The target was a nuclear transport factor 2 family protein from Actinomycetes.

Target sequence: MTVLDTAKQLFERWAANDPAGLRELLTDDATLVLPLSADGSPEPFYTFTGVDGVLAYMQGAMANLPQIRFVNQQWHVSDDARYVHLHADGDMVAKTGAPYRNTYVYRLTFRDGRIAAIDEYANPVAWTKLGL

Starting minibinder sequence: MSETERVRVEGATVFMDREELADGVIAWSVVIEIPEGDDDYAYFFLTPRDTRGLSRDEVIELSREIIREARAR

In silico complex, binder last:
Amino acid sequence: MTVLDTAKQLFERWAANDPAGLRELLTDDATLVLPLSADGSPEPFYTFTGVDGVLAYMQGAMANLPQIRFVNQQWHVSDDARYVHLHADGDMVAKTGAPYRNTYVYRLTFRDGRIAAIDEYANPVAWTKLGL
Amino acid sequence: MSETERVRVEGATVFMDREELADGVIAWSVVIEIPEGDDDYAYFFLTPRDTRGLSRDEVIELSREIIREARAR
Repeated sequence: MTVLDTAKQLFERWAANDPAGLRELLTDDATLVLPLSADGSPEPFYTFTGVDGVLAYMQGAMANLPQIRFVNQQWHVSDDARYVHLHADGDMVAKTGAPYRNTYVYRLTFRDGRIAAIDEYANPVAWTKLGL
Repeated sequence: MSETERVRVEGATVFMDREELADGVIAWSVVIEIPEGDDDYAYFFLTPRDTRGLSRDEVIELSREIIREARAR
């Protein structure tokens, strides 16, 4: 698979609630970071190191946003195929019934055909309003 | 290999990732996975802001409180 195909598979398997399939796309030492904090701190909002933590975050997000939907997708692949960026919008309903809208940029960093880092940039204030 | 730690707490699983912040204070990113029967789980999150300055044992105890509250409803 190309890095673009693998990137698309990450989001497809996430939306399909397929953690075993997600694990196949990630390195064992994969990281997930949300760099933008709701309090304006330069510290990350979340950091998870290792594939188990990455999957725990993704499963927790799915459980609270059971129809993860990314629309208006724009994909970009770096010339060296090391990075894939996704710009997308989310217009979702939380499991509580509350609306949840956000705009996302994901940067996926590849190593040996697998995803080694996920950086999720979104409005963190919207996330905190969900009460998670 | 850096690893998120997994801790079993009263039948739930707490995933805990320790981070040293820029000012030297320790904080944690936490996901709490609570079985709800069948194939379902409830998930709760703690940010580094929620856990700033807490020891490992204090994070576990905070997570235990969340687990007990979730089960009491």

All structures and outcomes described here were computed with a model, and none was verified by measurement.

In the first round, the interaction made by the p.Ser29Gly variant was predicted to lose a great deal of strength against the running best, the starting design. Binder Ser29, in the third strand, had rested against target Tyr46 and Phe48 and hydrogen-bonded to the backbone of target Thr47. With glycine, the model could not place the binder reliably. Losing the side chain probably removed an anchor and made the strand more flexible.

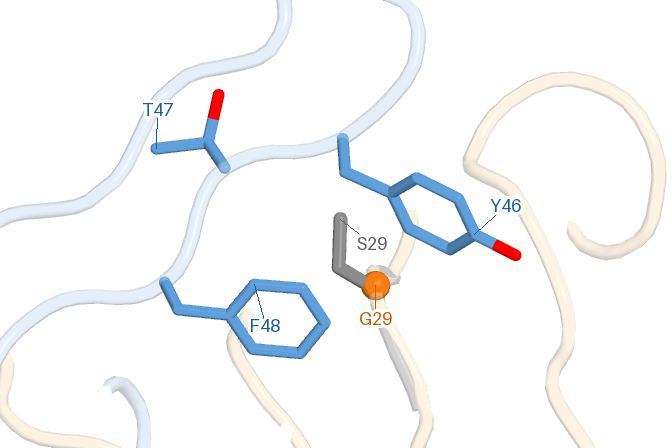
The p.Ser29Gly edit with target Tyr46, Thr47 and Phe48, showing the old side chain in gray, the new in orange and target residues in blue. Dashes in these pictures mark polar contacts in a single prediction; the text goes by what most predictions agree on, which may be fewer bonds.

Against the target, the p.Glu19Arg form was predicted to perform on a par with the running best. Binder Glu19, in the second strand, had hydrogen-bonded to target Thr47 but lay near the like charge of target Glu43. Arginine formed a salt bridge with Glu43 and touched target Pro44 and Thr47, while binder Asp17 gained a hydrogen bond to that threonine. The cost of ordering a long side chain may have offset these gains, and the edit was not kept.

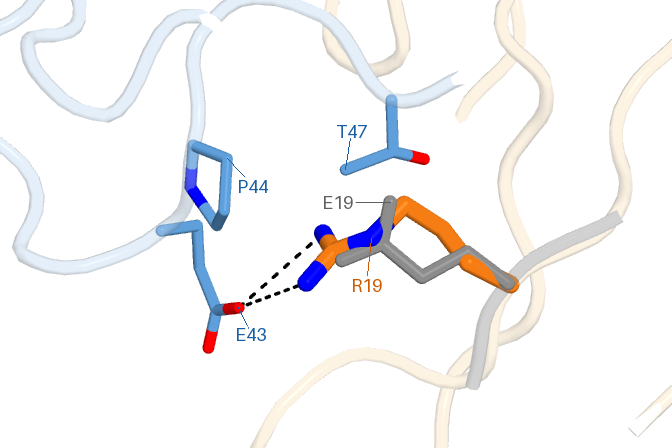
The p.Glu19Arg edit with target Glu43, Pro44 and Thr47.

Applied together, p.Tyr41Val + p.Phe45Val + p.Pro48Met yielded a far looser binder in the model, with no dependable binding arrangement. In the binder's fourth strand, Tyr41 had made no steady contact, whereas Phe45 had nestled among target Tyr46, Tyr57, Gly60 and Trp127. Binder Pro48, in the following loop, had only grazed the target. Removing a large ring from an aromatic pocket was the likeliest cause, although the edits were not tested separately.

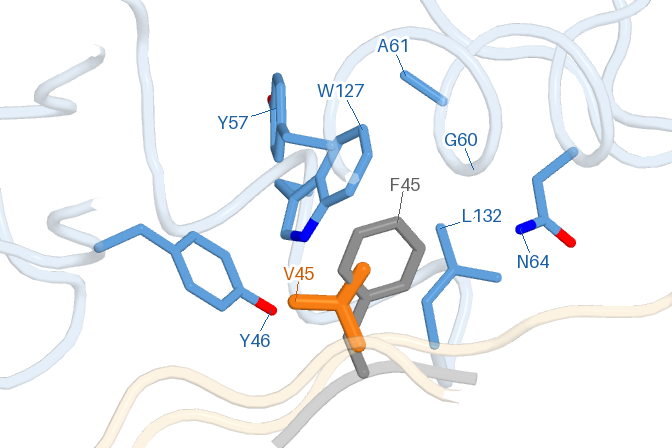
The p.Phe45Val edit, laid onto the earlier design's pose, with target Tyr46, Tyr57, Gly60, Ala61, Asn64, Trp127 and Leu132.

The interaction made by the p.Tyr43Gln + p.Phe45Leu + p.Arg49Lys variant was predicted to be much weaker than that of the running best. Binder Tyr43, also in the fourth strand, had lain over Gln59, Gly60 and Ala63 of a target helix, and binder loop residue Arg49 had touched target Asp39. Again, no credible complex emerged. Leucine preserved hydrophobicity and lysine preserved charge, but two flat rings were gone, which suggested that shape mattered without singling out an edit.

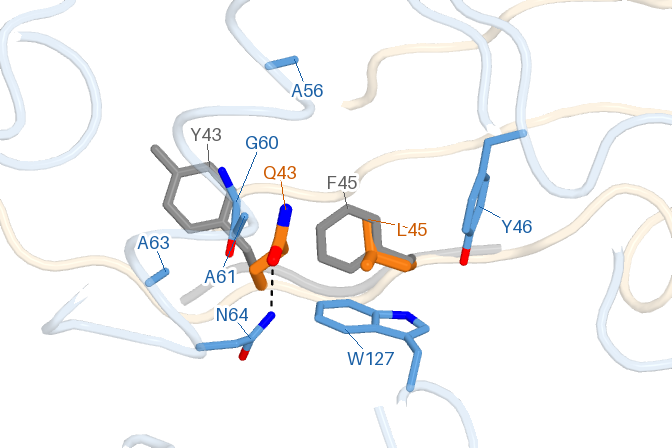
The p.Tyr43Gln and p.Phe45Leu edits with target Tyr46, Ala56, Gly60, Ala61, Ala63, Asn64 and Trp127.

In the next round, the p.Ala22Arg form performed about as well as the running best in the prediction. Binder Ala22, in a loop, had hydrogen-bonded through its backbone to target Glu43. Arginine retained that bond, which needs no particular side chain, and added contact with target Pro42 and Glu43. This extra surface apparently contributed little, and the starting design stayed in place.

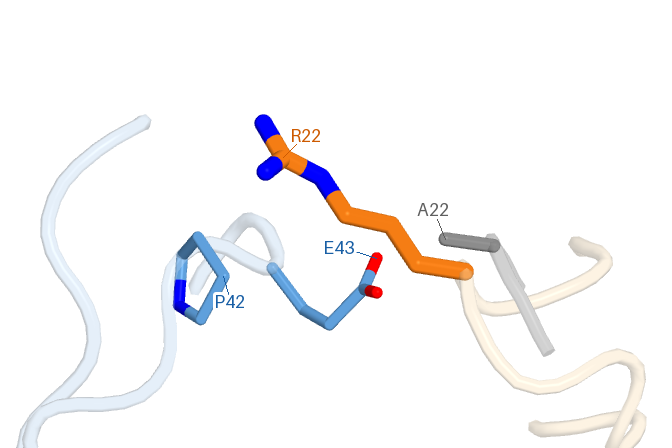
The p.Ala22Arg edit with target Pro42 and Glu43.

The p.Leu46His edit yielded a looser predicted binder of the target. Binder position 46, in the fourth strand, only brushed target Tyr46 with either side chain, so the contacts did not explain the loss. The more polar histidine may have disturbed the binder's own packing.

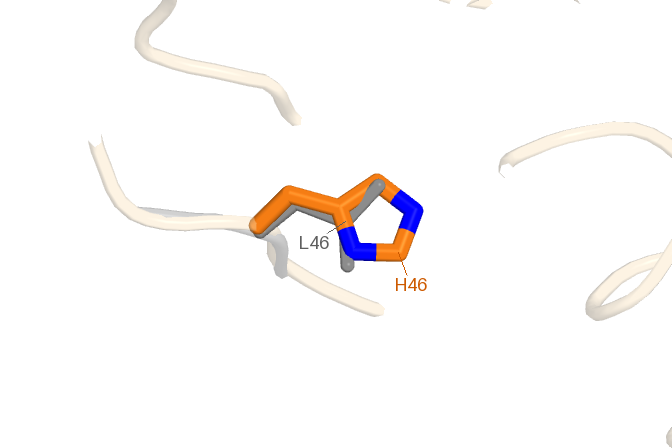
The p.Leu46His edit, with no target residue close enough to be drawn.

The interaction made by the p.Thr47Asn variant gained considerable predicted strength over the running best. Binder Thr47, in the loop after the fourth strand, had leaned on target Phe45 and Tyr46, and asparagine did the same. These contacts offered no explanation, but asparagine readily adopts turn conformations that are awkward for threonine, and it may have suited the loop better. This variant became the running best.

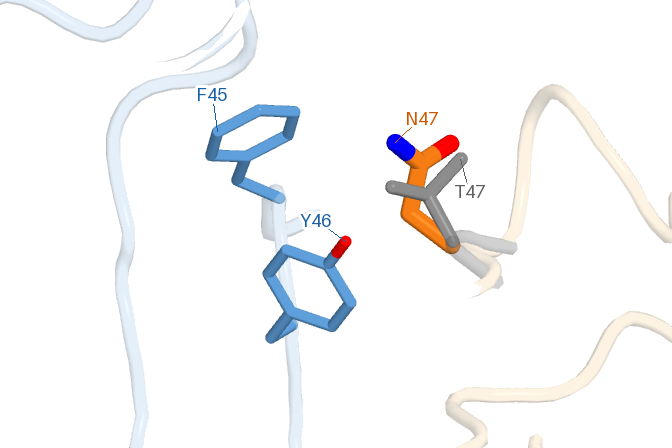
The p.Thr47Asn edit with target Phe45 and Tyr46.

Against the target, the p.Ala22Arg + p.Pro48Lys + p.Glu69Ala form was predicted to perform better than the running best. Where proline had scarcely reached the target, binder Lys48 made a backbone-to-backbone hydrogen bond with target Phe45, lay against target Tyr46 and Thr47, and hydrogen-bonded to the latter. Binder Arg22 now formed a salt bridge with target Glu43, and binder Asp17 gained a hydrogen bond to target Thr49. Position 69, in the binder's helix, had no steady contact before or after.

Unlike proline, lysine has a backbone NH to donate, and p.Ala22Arg alone had been neutral, so position 48 was a plausible but unproven source of the gain. All three edits were carried forward.

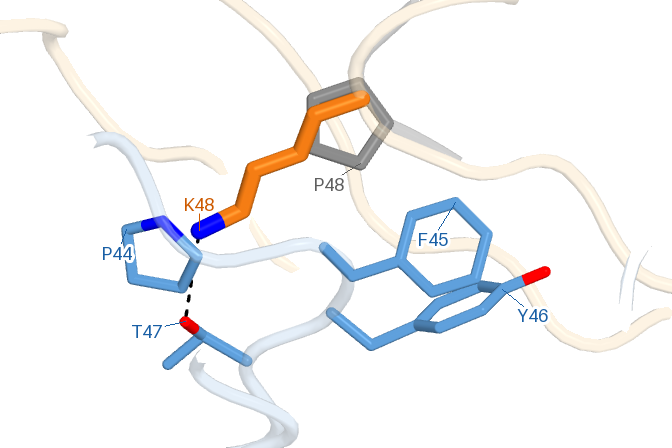
The p.Pro48Lys edit with target Pro44, Phe45, Tyr46 and Thr47.

Applied to this binder, p.Phe15Leu + p.Glu19Ala + p.Tyr43Lys yielded a much looser predicted binder that the model could not position with confidence. Binder Phe15, in the second strand, had covered target Ala56, and Glu19 had hydrogen-bonded to target Thr47. Binder Tyr43 had spanned target Gln59, Gly60 and Ala63, with a backbone hydrogen bond to target Asn64. Stripping both rings from the target helix probably hurt, though each edit's share remained unknown.

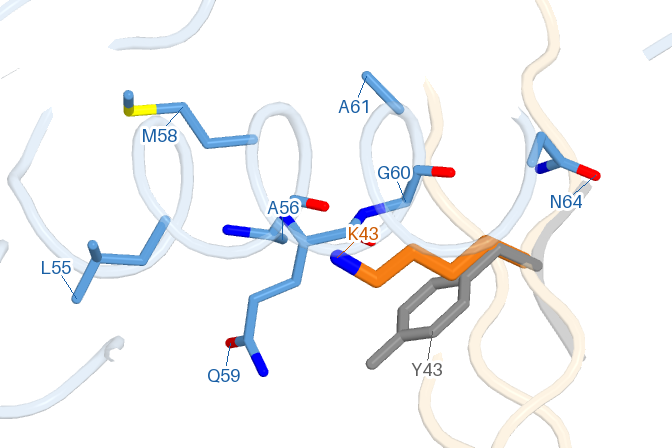
The p.Tyr43Lys edit, laid onto the earlier design's pose, with target Leu55, Ala56, Met58, Gln59, Gly60, Ala61 and Asn64.

The interaction made by the p.Ser2Gly variant was predicted to keep the strength of the running best. Binder Ser2, in the N-terminal loop, had hardly met target Thr49, whereas glycine made a backbone hydrogen bond to it. A bond from a flexible chain end was probably worth little, and the edit was not retained.

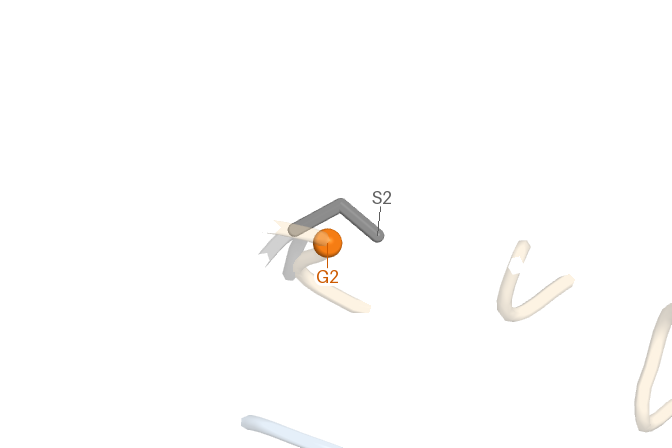
The p.Ser2Gly edit, with no target residue near enough to be shown.

The p.Asp17Thr form performed worse than the running best in the model. Binder Asp17, in the second strand, had contacted target Thr47 and Phe48 and hydrogen-bonded to both the backbone and side chain of target Thr49. Threonine engaged only target Thr47, including a bond to its backbone. Binder Lys48 also traded its backbone bond with target Phe45 for one to the backbone of target Pro44. The loss may have reflected this wider rearrangement along the target strand.

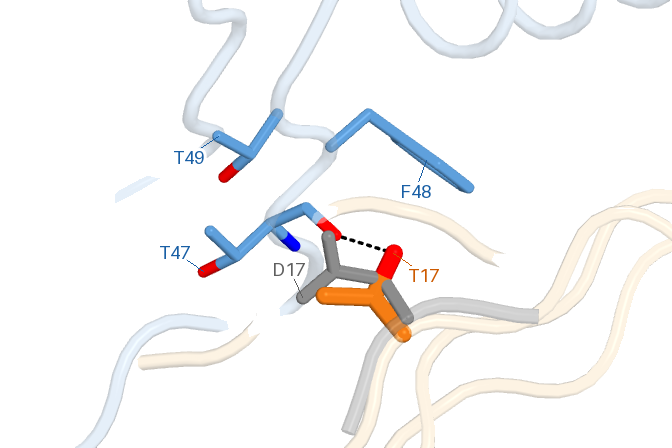
The p.Asp17Thr edit with target Thr47, Phe48 and Thr49.

The p.Val31Met edit yielded a binder expected to hold the target more loosely. Binder Val31, in the third strand, had fitted against target Phe48 and Ala56, as methionine also did. Binder Glu3 gained contact with target Thr49 and binder Tyr43 bonded to target Gln59, but binder Lys48 lost its backbone bond to target Phe45. The longer side chain may have nudged the binder out of alignment.

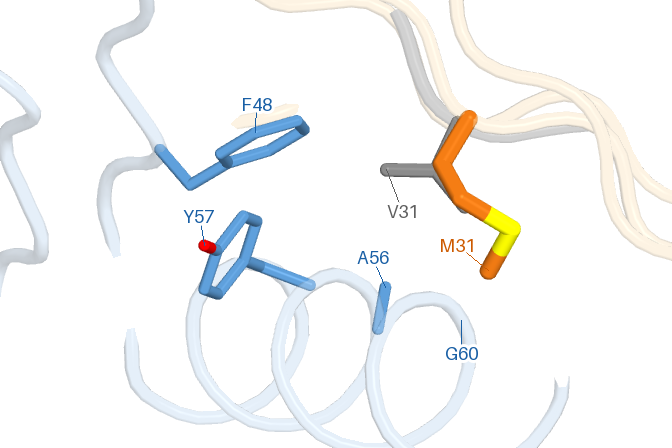
The p.Val31Met edit with target Phe48, Ala56, Tyr57 and Gly60.

The interaction made by the p.Glu19Ser variant gained predicted strength over the running best. Serine gave up binder Glu19's hydrogen bond to target Thr47, barely reaching that residue, but ended the repulsion with target Glu43. Since arginine had removed the like charge in an earlier design without benefit, the advantage may have come from being both uncharged and small. Alanine had appeared only alongside other edits and could not test this idea. The serine variant became the running best.

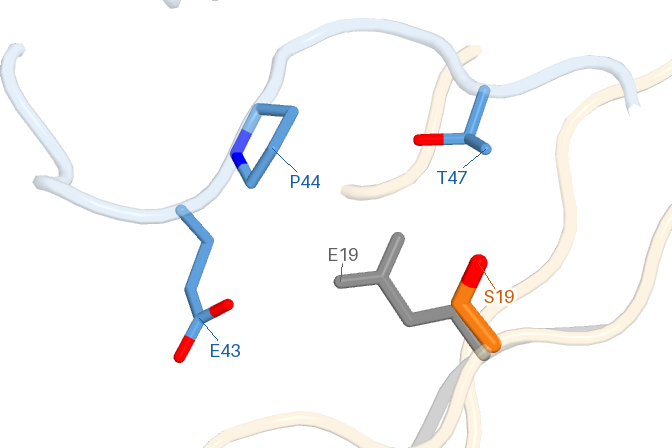
The p.Glu19Ser edit with target Glu43, Pro44 and Thr47.

Against the target, the p.Ser2Gly + p.Asp17Thr + p.Arg49Pro form was predicted to perform on a par with the running best. Binder position 2 remained marginal. This time binder Thr17 touched target Thr47, Phe48 and Thr49 and preserved the bond to the Thr49 backbone, perhaps explaining why it was tolerated. Binder Pro49 lacked arginine's salt bridge with target Asp39 but contacted that residue and target Phe45, while binder Val31 also reached target Tyr57. Gains and losses may have cancelled, and none of these edits was kept.

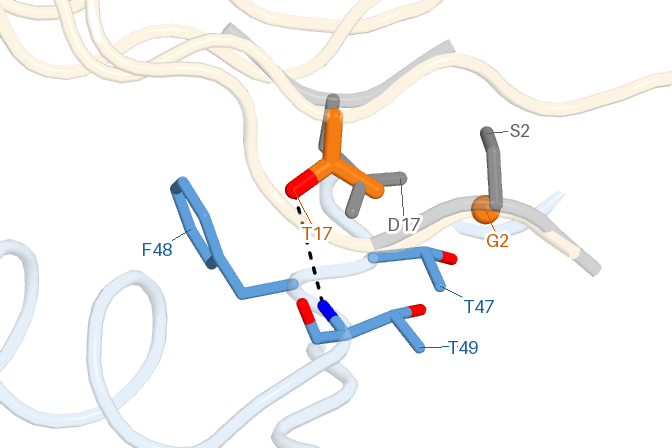
The p.Asp17Thr and p.Ser2Gly edits with target Thr47, Phe48 and Thr49.

Applied alone, p.Phe15Val yielded a far looser binder in the prediction. Valine still touched target Ala56, as binder Phe15 had, so the identity of the contact did not explain the drop. A broad ring probably covered this small helical residue more fully, a reading consistent with the earlier variant carrying leucine here.

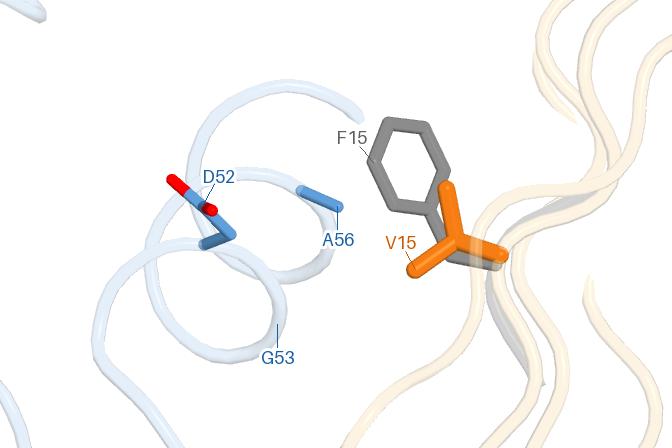
The p.Phe15Val edit with target Asp52, Gly53 and Ala56.

The interaction made by the p.Asn47Leu variant lost much of its predicted strength against the running best. Leucine replaced binder Asn47's packing against target Phe45 and Tyr46 with a backbone hydrogen bond to that tyrosine. Neighbouring binder Lys48 lost its hydrogen bonds to target Phe45 and Thr47 and its contact with target Tyr46. With both threonine and leucine faring worse, asparagine seemed to be valuable for shaping the loop.

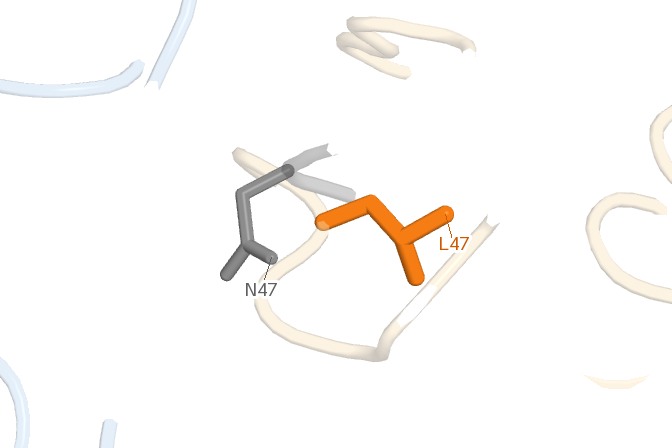
The p.Asn47Leu edit, with the old binder laid onto the new pose and no target residue close enough to be drawn.

The best design overall carried p.Glu19Ser + p.Ala22Arg + p.Thr47Asn + p.Pro48Lys + p.Glu69Ala. It was predicted to bind far better than the start, through a confidently modelled interface.

Final sequence: MSETERVRVEGATVFMDRSELRDGVIAWSVVIEIPEGDDDYAYFFLNKRDTRGLSRDEVIELSREIIRAARAR

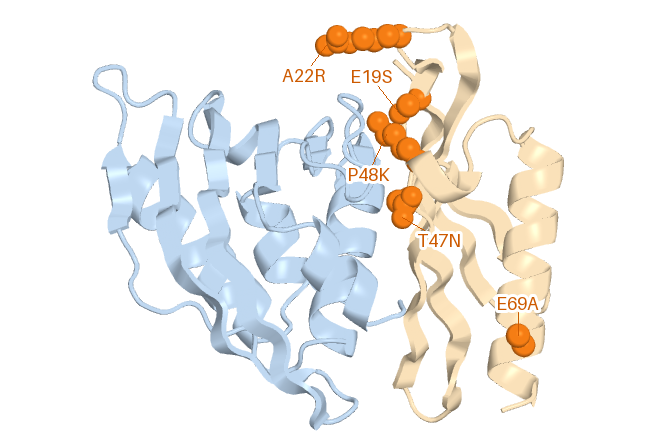
The whole final complex, with the target in pale blue, the binder in pale orange and the side chains that differ from the start as orange spheres.

The predictions favored a binder that paired hydrogen bonds along the target strand from Phe45 to Thr49 with aromatic cover for the adjacent helix. Along the strand, they favored binder Ser29, Asp17 and a loop with Asn47 followed by Lys48, while the backbone of binder Thr4 held target Thr49 throughout from start to finish. Over the helix, they favored binder Phe15 on target Ala56 and a compact Val31 between target Phe48 and Ala56. Binder Tyr43 across target Gly60, and binder Phe45 among target Tyr46, Tyr57, Trp127 and Leu132, also looked worth preserving, although they were changed only in combinations.

Near acidic target Glu43, the model preferred a small, neutral residue at binder position 19, while the charge pairs available to binder Arg22 and Arg49 appeared optional. It disfavored shrinking the interface's aromatic side chains, lengthening binder Val31, and placing glycine at binder position 29, histidine at 46 or leucine at 47.